A surface that mixes small nonpolar side chains and aromatic rings with charged groups poses a double problem: a binder has to cover the hydrophobic parts while compensating any polar group that it takes out of water. The site considered here, on the mRNA interferase HigB from Planctomycetota, was of this kind, and the binder was a 121-residue nanobody. All complexes were modelled and all binding outcomes predicted from them, so nothing was measured.

Target sequence: MRVISKSRLRQFWELANQGDSKGPLSAWYTHVSDISVAWQNWGDVKSTFGNADLVGNCVVFNIGGNKYRLITRILYPSQKVFILKVMTHKEYDQDKWKEECGCFSGPPEKPEKRSTKKASPKRKGNKR

Starting nanobody: EVQLVESGGGVVQPGGSLRLSCAASGFTSRHSLMYWYRQAAGIERELIASISYRGGAFYVDSVKGRFTISRDNSENTMYLQMNSLRAEDTGLYYCAANSLGDILRIEPSYWGQGTLVTVSS

The two are predicted to dock like this:
């Protein structure tokens, strides 16, 4: 996947008292940026990182066990991962990141136009 | 019974080169990440480079452009080519590894015993 951008990870681990995030954030980057990693959907992400969470349009990774959170947005068709924010668990629990990162802003990634969503059957079909 | 064994350390003059090796045994390297850490006297171990199973590499700024990490998965061996060595590169160099499911831990689960690199005139 193309990760955009590594500099946000470096900026975080260079902050005072956040230096132990360098190892696991570097490992996350090294794995996800490898050309053989080609997530097609949330299930692929979850199968790799079982503790990851899907929150609206954001994918949240647990870094250093319970110590840090990495907030991303993944565009599967373009194979891009945007790094939105890295934070401590304390800051994460304040929930300000959801608005700041736009996790519920705008529609979900739109389906292909060929999709005929009308195929919804008349499930409530009975009239009597 | 995972074992990681480093070799290739030694004494070298400033500007010189060394190649470190890390042989892994008892560990399935499929989907693993491998790492080089170093420890100077009186300082905590620091990550200097990591490499994915497919060869994607990460370097800290202090070694970028001078050090090259590589791995040979058929031999379960990782290498660190160190060029343009400086006195500040002196230290104990550790090989480390994680399985993919553990890469987000603060520290790797498996460590070698280290190989000493001394850069002095």

Residues were numbered sequentially along each chain, without an antibody numbering scheme. At the start, the nanobody's CDR1 rested on helical target residues A27 and T30. CDR2 reached from target K6 and W13 to the loop containing D34, while CDR3 lay against target residues including W28, H31, F49 and I63. Each mutant was made from, and compared with, the best design so far, called the parent sequence.

## Mutant 1: F58→Q

When F58→Q was applied to the binder, predicted binding went down sharply. In the parent sequence, this CDR2 phenylalanine lay against target K6, W13 and S26. The mutant could not be placed reliably, so its contacts were unknown. Glutamine replaced a flat, hydrophobic ring with a flexible, polar amide, which probably made a poorer partner for the tryptophan ring and the lysine's hydrocarbon stem.

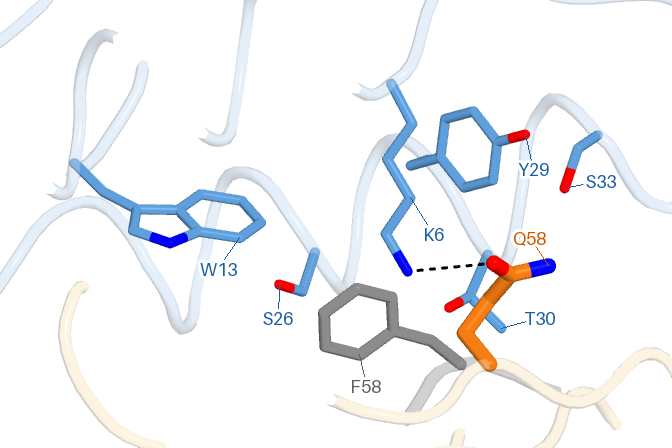
Binder F58→Q near target K6, W13 and S26, with the old side chain in gray, the new one in orange and target residues in blue. Each close-up shows one of several predicted models, with close polar atoms joined by dashes; some don't hold up in repeat predictions, and the text doesn't count them.

## Mutant 2: F58→H

From what the model said, F58→H likely diminished binding greatly. Histidine kept an aromatic ring at the position that had faced target K6, W13 and S26, yet no trustworthy arrangement of the complex emerged. Aromaticity alone seemed insufficient, perhaps because imidazole is smaller and much more polar than a phenyl ring. F58 was retained.

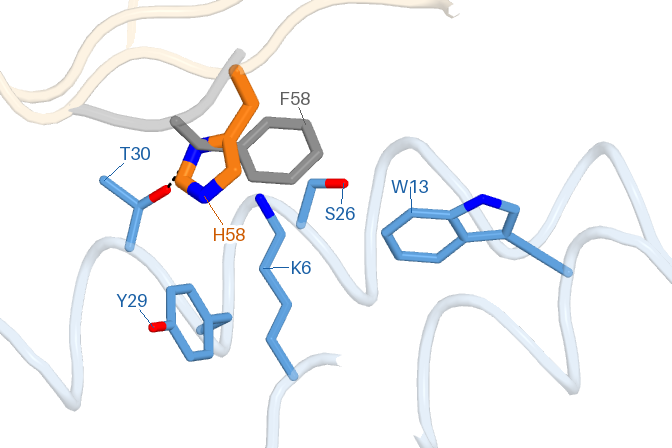
Binder F58→H beside target K6, W13, S26, Y29 and T30.

## Mutant 3: R105→G and I106→P

With R105→G and I106→P made together, binding was predicted to be severely compromised. In the parent's CDR3, R105 had only grazed target P24 and G64, whereas I106 had rested against D20 and G64. The mutant's position on the target was uncertain. Glycine loosens a backbone and proline restricts it, so the pair may have reshaped the loop, but neither substitution could be blamed individually. Both were discarded.

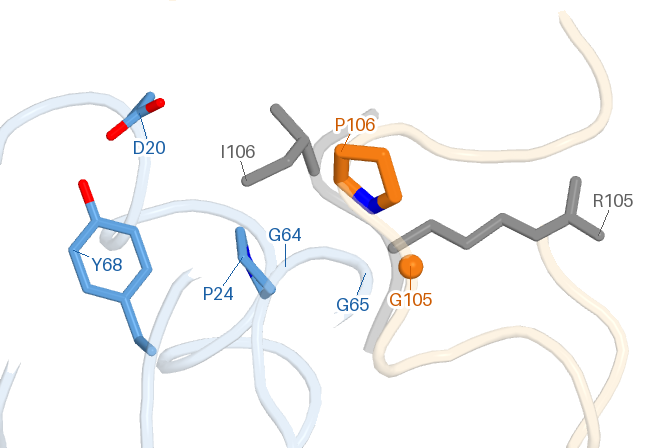
Binder R105→G and I106→P near target D20, P24 and G64.

## Mutant 4: G56→A

The G56→A mutant's predicted affinity was higher than that of the parent sequence. Glycine at this CDR2 position had made only glancing contact with target T30 and D34. Alanine settled against S33 and D34, and binder R54 gained a backbone hydrogen bond to target D34.

The added methyl group plausibly filled a small gap where the target's helix gave way to a loop. It may also have steadied CDR2, since alanine allows fewer backbone conformations than glycine. G56→A was carried forward.

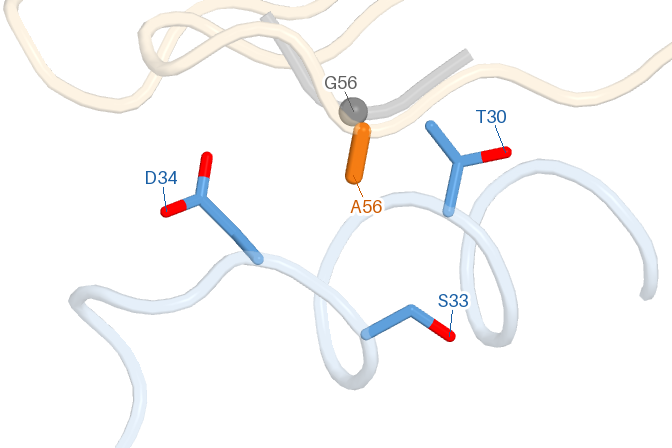
Binder G56→A with target T30, S33 and D34.

## Mutant 5: L100→P

For L100→P, the computed effect was strongly unfavorable for binding. This CDR3 leucine had leaned on target H31 and T48, whereas proline kept no consistent contact with the target. Binder R54 gained contact with target I35, apparently too little to compensate. The loss of leucine's reach, or proline's constraint on the backbone, could have accounted for the decline. The parent sequence stayed as it was.

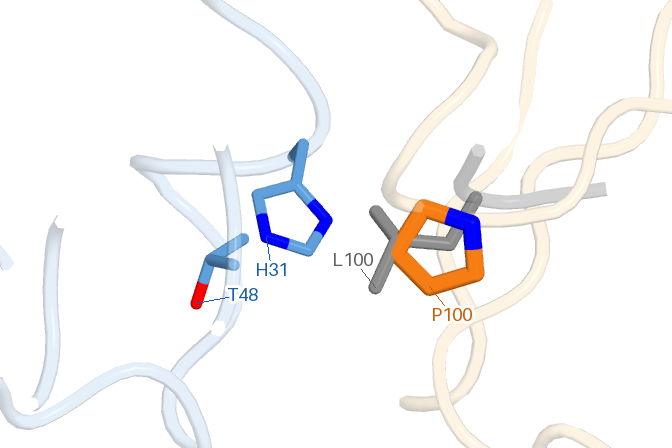
Binder L100→P opposite target H31 and T48.

## Mutant 6: S52→A and L100→P

When S52→A and L100→P were applied together, predicted binding went up. In CDR2, S52 had touched target D34 and hydrogen-bonded to it. Alanine gave up that bond but fitted against both T30 and D34. Binder G55 gained a backbone hydrogen bond to target D34, and binder R54 came to lie along target I35 and S36. In CDR3, P100 merely brushed target H31, T48 and F49.

This mutant differed from the previous one only by S52→A, so the credit went to the alanine. Removing the hydroxyl may have let the aspartate engage the CDR2 backbone more closely, an example of why a side-chain hydrogen bond is not always worth keeping. Both substitutions entered the parent sequence, joining A56.

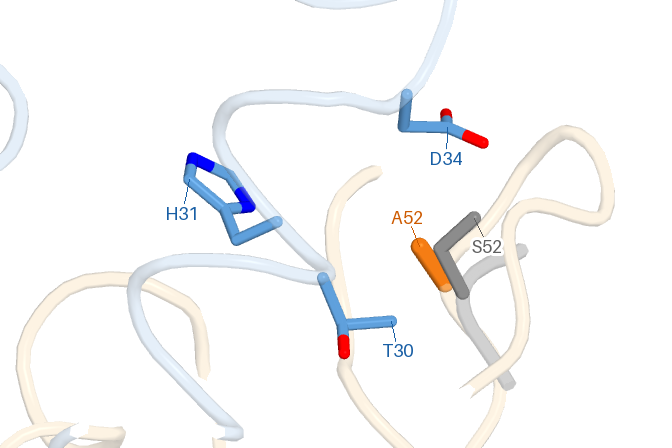
Binder S52→A with target T30, H31 and D34.

## Mutant 7: A56→R

According to the model, A56→R likely weakened binding by a large margin. Binder A56 had by now both a packing contact and a backbone hydrogen bond with target D34. Arginine preserved these, pressed against target T30 and S33, and added hydrogen bonds to Y29 and S33.

The contacts did not explain the loss. One possibility was that immobilizing a long side chain and partly desolvating its charge cost more than the new interactions returned. A56 was kept.

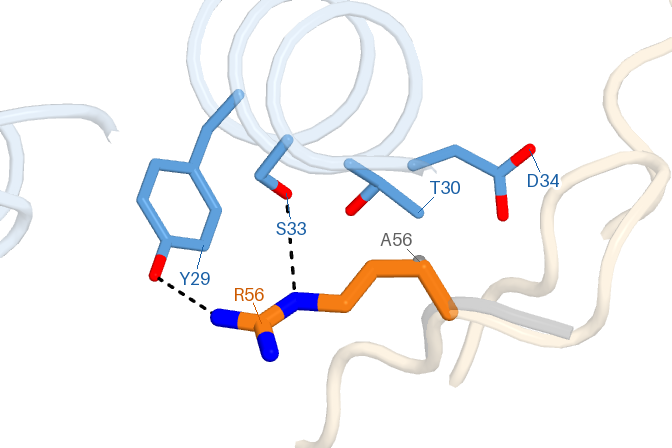
Binder A56→R among target Y29, T30, S33 and D34.

## Mutant 8: P100→L

With the reversion P100→L, binding was expected to be improved. Proline had only skimmed target H31, T48 and F49, while the restored leucine sat against H31. This agreed with mutant 5: leucine was preferred whether binder position 52 held serine or alanine, probably for its reach or its less restricted backbone. Proline had thus been a costly passenger in mutant 6. The new parent sequence carried A52, A56 and L100.

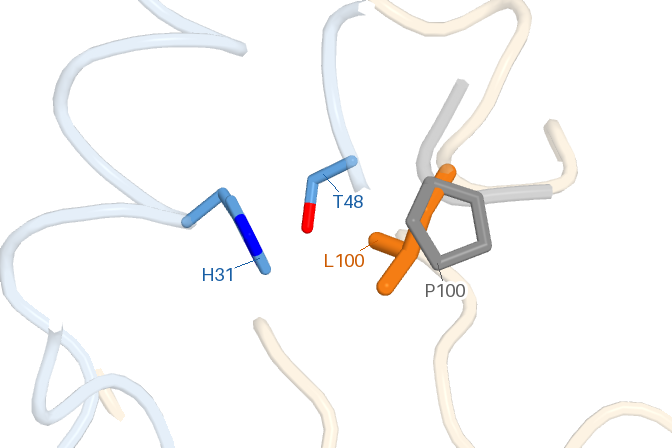
Binder P100→L opposite target H31 and T48.

## Mutant 9: F58→D and L100→P

The mutant combining F58→D and L100→P had a far lower modelled affinity than the parent sequence. Aspartate formed a salt bridge with target K6 and contacted K6 and Y29, but lost the phenylalanine's contacts with W13 and S26. Proline gave up the hold on target H31, and binder I103 no longer rested on target A27. Both CDR2 and CDR3 had lost packing, although this mutant alone could not apportion the damage. Neither substitution was kept.

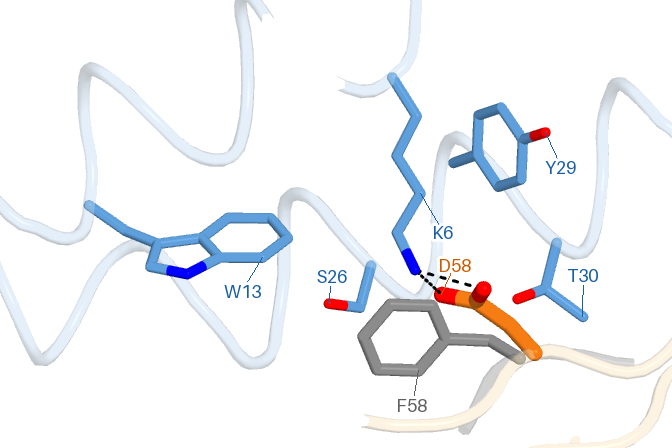
Binder F58→D near target K6, W13, S26 and Y29.

## Mutant 10: G55→Y and F58→D

For G55→Y with F58→D, the predicted effect was unfavorable for binding. Tyrosine maintained the backbone hydrogen bond from CDR2 position 55 to target D34. Binder D58 again traded contact with target W13 and S26 for contact with Y29 and a salt bridge to K6. The altered contacts pointed toward position 58, but separating the effects required single substitutions. The parent sequence was unchanged.

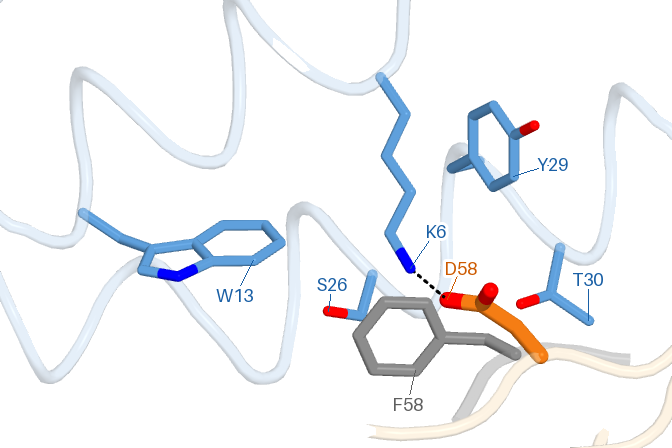
The binder's F58→D substitution with target K6, W13, S26 and Y29.

## Mutant 11: F58→D

When F58→D was applied alone, predicted binding went down. Aspartate again paired with target K6 and touched Y29, and binder framework residue K64 no longer sat close to the like-charged K6. These apparent electrostatic gains seemed not to repay the loss of the ring against target W13 and S26. Surface salt bridges often contribute little, because water already solvates both partners well.

The drop was smaller than in mutant 9, suggesting that proline had added to that loss. F58 stayed.

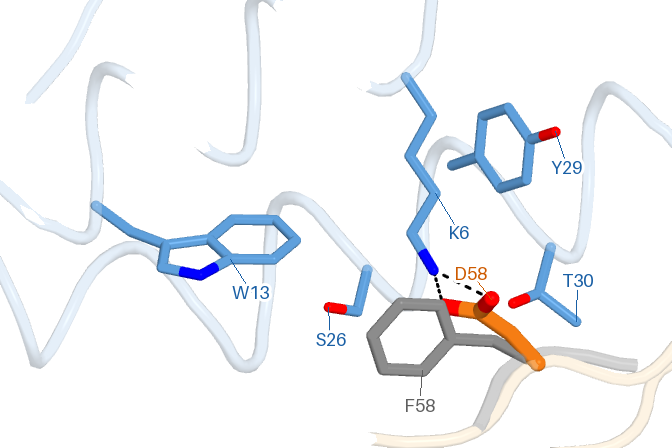
Binder F58→D beside target K6, W13, S26, Y29 and T30.

## Mutant 12: I106→L

From what the model said, I106→L likely had no appreciable effect on binding. Leucine lay against target D20 and G64, just as isoleucine had. The two side chains differ in branching but share their size and nonpolar character, and this CDR3 position apparently accommodated either shape. The parent sequence kept I106.

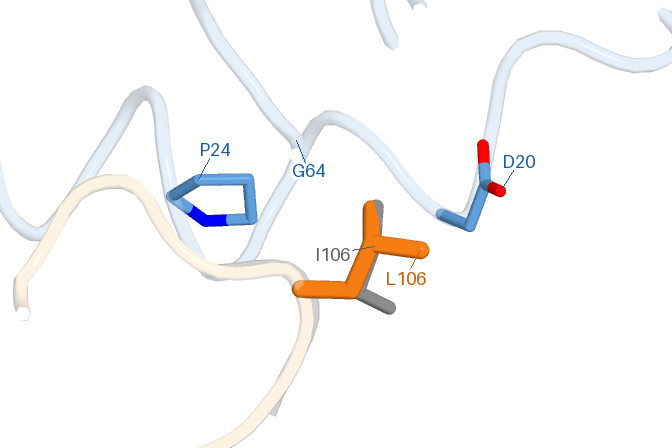
Binder I106→L with target D20, P24 and G64.

## Mutant 13: G101→R

With G101→R, predicted binding was essentially untouched. Glycine and arginine alike made only marginal contact with target T48. The large, charged side chain probably pointed from CDR3 into solvent, where it had little to gain or lose. It was not carried forward.

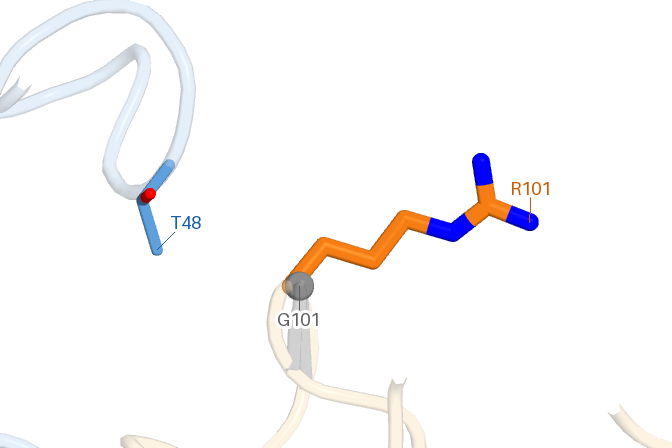
Binder G101→R near target T48.

## Mutant 14: G55→Y

The G55→Y mutant's computed affinity seemed about the same as the parent's. The hydrogen bond to target D34 survived, as was reasonable for a backbone interaction, and the ring found no partner of its own. This supported the reading that F58→D had caused the decline in mutant 10. Binder G55 was retained.

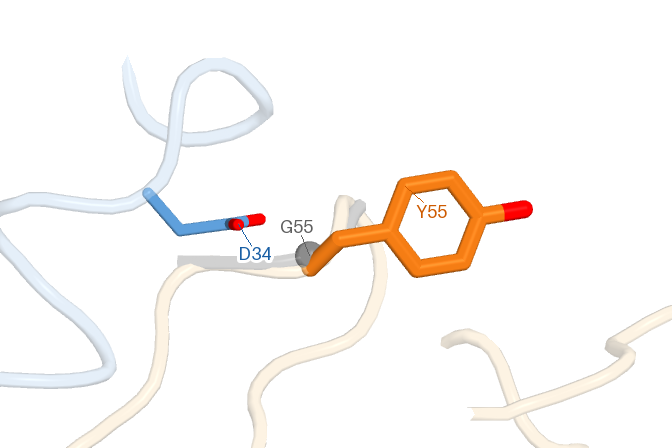
Binder G55→Y beside target D34.

## Mutant 15: L33→V and F58→D

For L33→V with F58→D, the modelled effect was unfavorable for binding. In CDR1, L33 had covered target A27 and T30, while the shorter valine scarcely reached A27 and H31. Binder D58 contacted target K6 and formed its salt bridge, again leaving W13 and S26. Since F58→D alone had given a similar decline, no clear additional cost could be assigned to valine, despite its looser fit. Both substitutions were dropped.

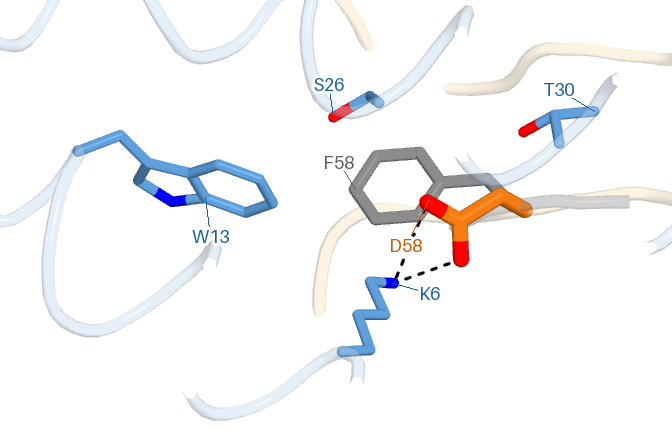
Binder F58→D with target K6, W13, S26 and T30.

## Mutant 16: S29→F

When S29→F was applied to the binder, predicted binding fell steeply. This CDR1 serine had made no persistent contact with the target, and the mutant yielded no reliable binding geometry, so contacts offered no explanation. A bulky hydrophobic ring may have disturbed the loop's conformation, but that remained conjecture. The substitution was rejected.

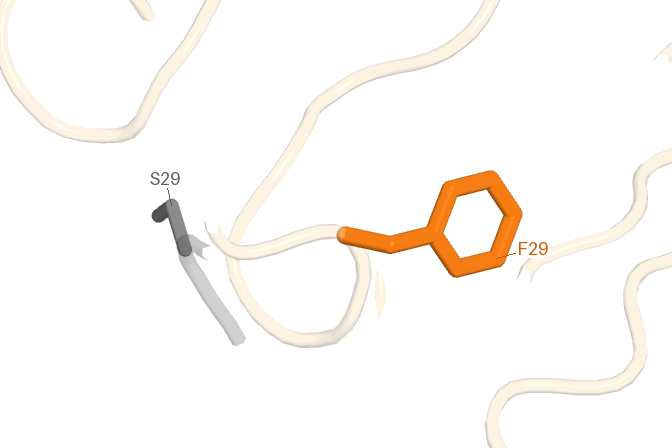
Binder S29→F, with the mutant laid onto the parent's pose and no target residue close enough to be drawn.

## The resulting design

The best design overall was mutant 8, which differed from the start only by S52→A and G56→A. It was predicted to bind far better than the starting nanobody, and its interface was modelled with confidence.

Final nanobody: EVQLVESGGGVVQPGGSLRLSCAASGFTSRHSLMYWYRQAAGIERELIASIAYRGAAFYVDSVKGRFTISRDNSENTMYLQMNSLRAEDTGLYYCAANSLGDILRIEPSYWGQGTLVTVSS

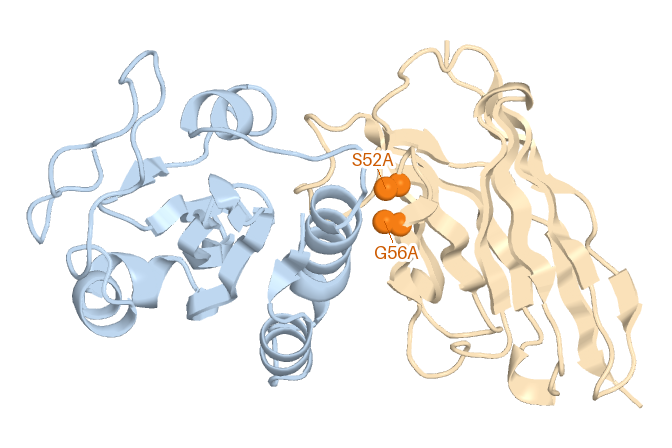
The whole final complex, with the target in pale blue, the binder in pale orange and the side chains changed by S52→A and G56→A as orange spheres.

The predictions favored a compact CDR2 against the target's D34 loop, with alanine at binder positions 52 and 56 and backbone hydrogen bonds from positions 54, 55 and 56 to that aspartate. They also favored binder F58 against target K6, W13 and S26, and binder L100 against target H31.

The remaining interface was largely hydrophobic. Binder L33 and Y35 met target A27, binder I103 met target A27, H31 and F49, and binder L104 met target W28, F49 and I63. Hydrogen bonds joined binder S50 to target T30 and the L104 backbone to target G64. None of these binder positions was varied alone, so their preferences remained open. Binder position 106 accepted leucine as well as isoleucine, and tyrosine at 55 or arginine at 101 was tolerated without benefit.

In the binder, the predictions argued against polar or charged replacements for F58, arginine at 56, proline at 100, phenylalanine at 29, and the glycine–proline pair at 105 and 106. On this surface, they favored close nonpolar fit and backbone hydrogen bonding over additional side-chain hydrogen bonds or a salt bridge.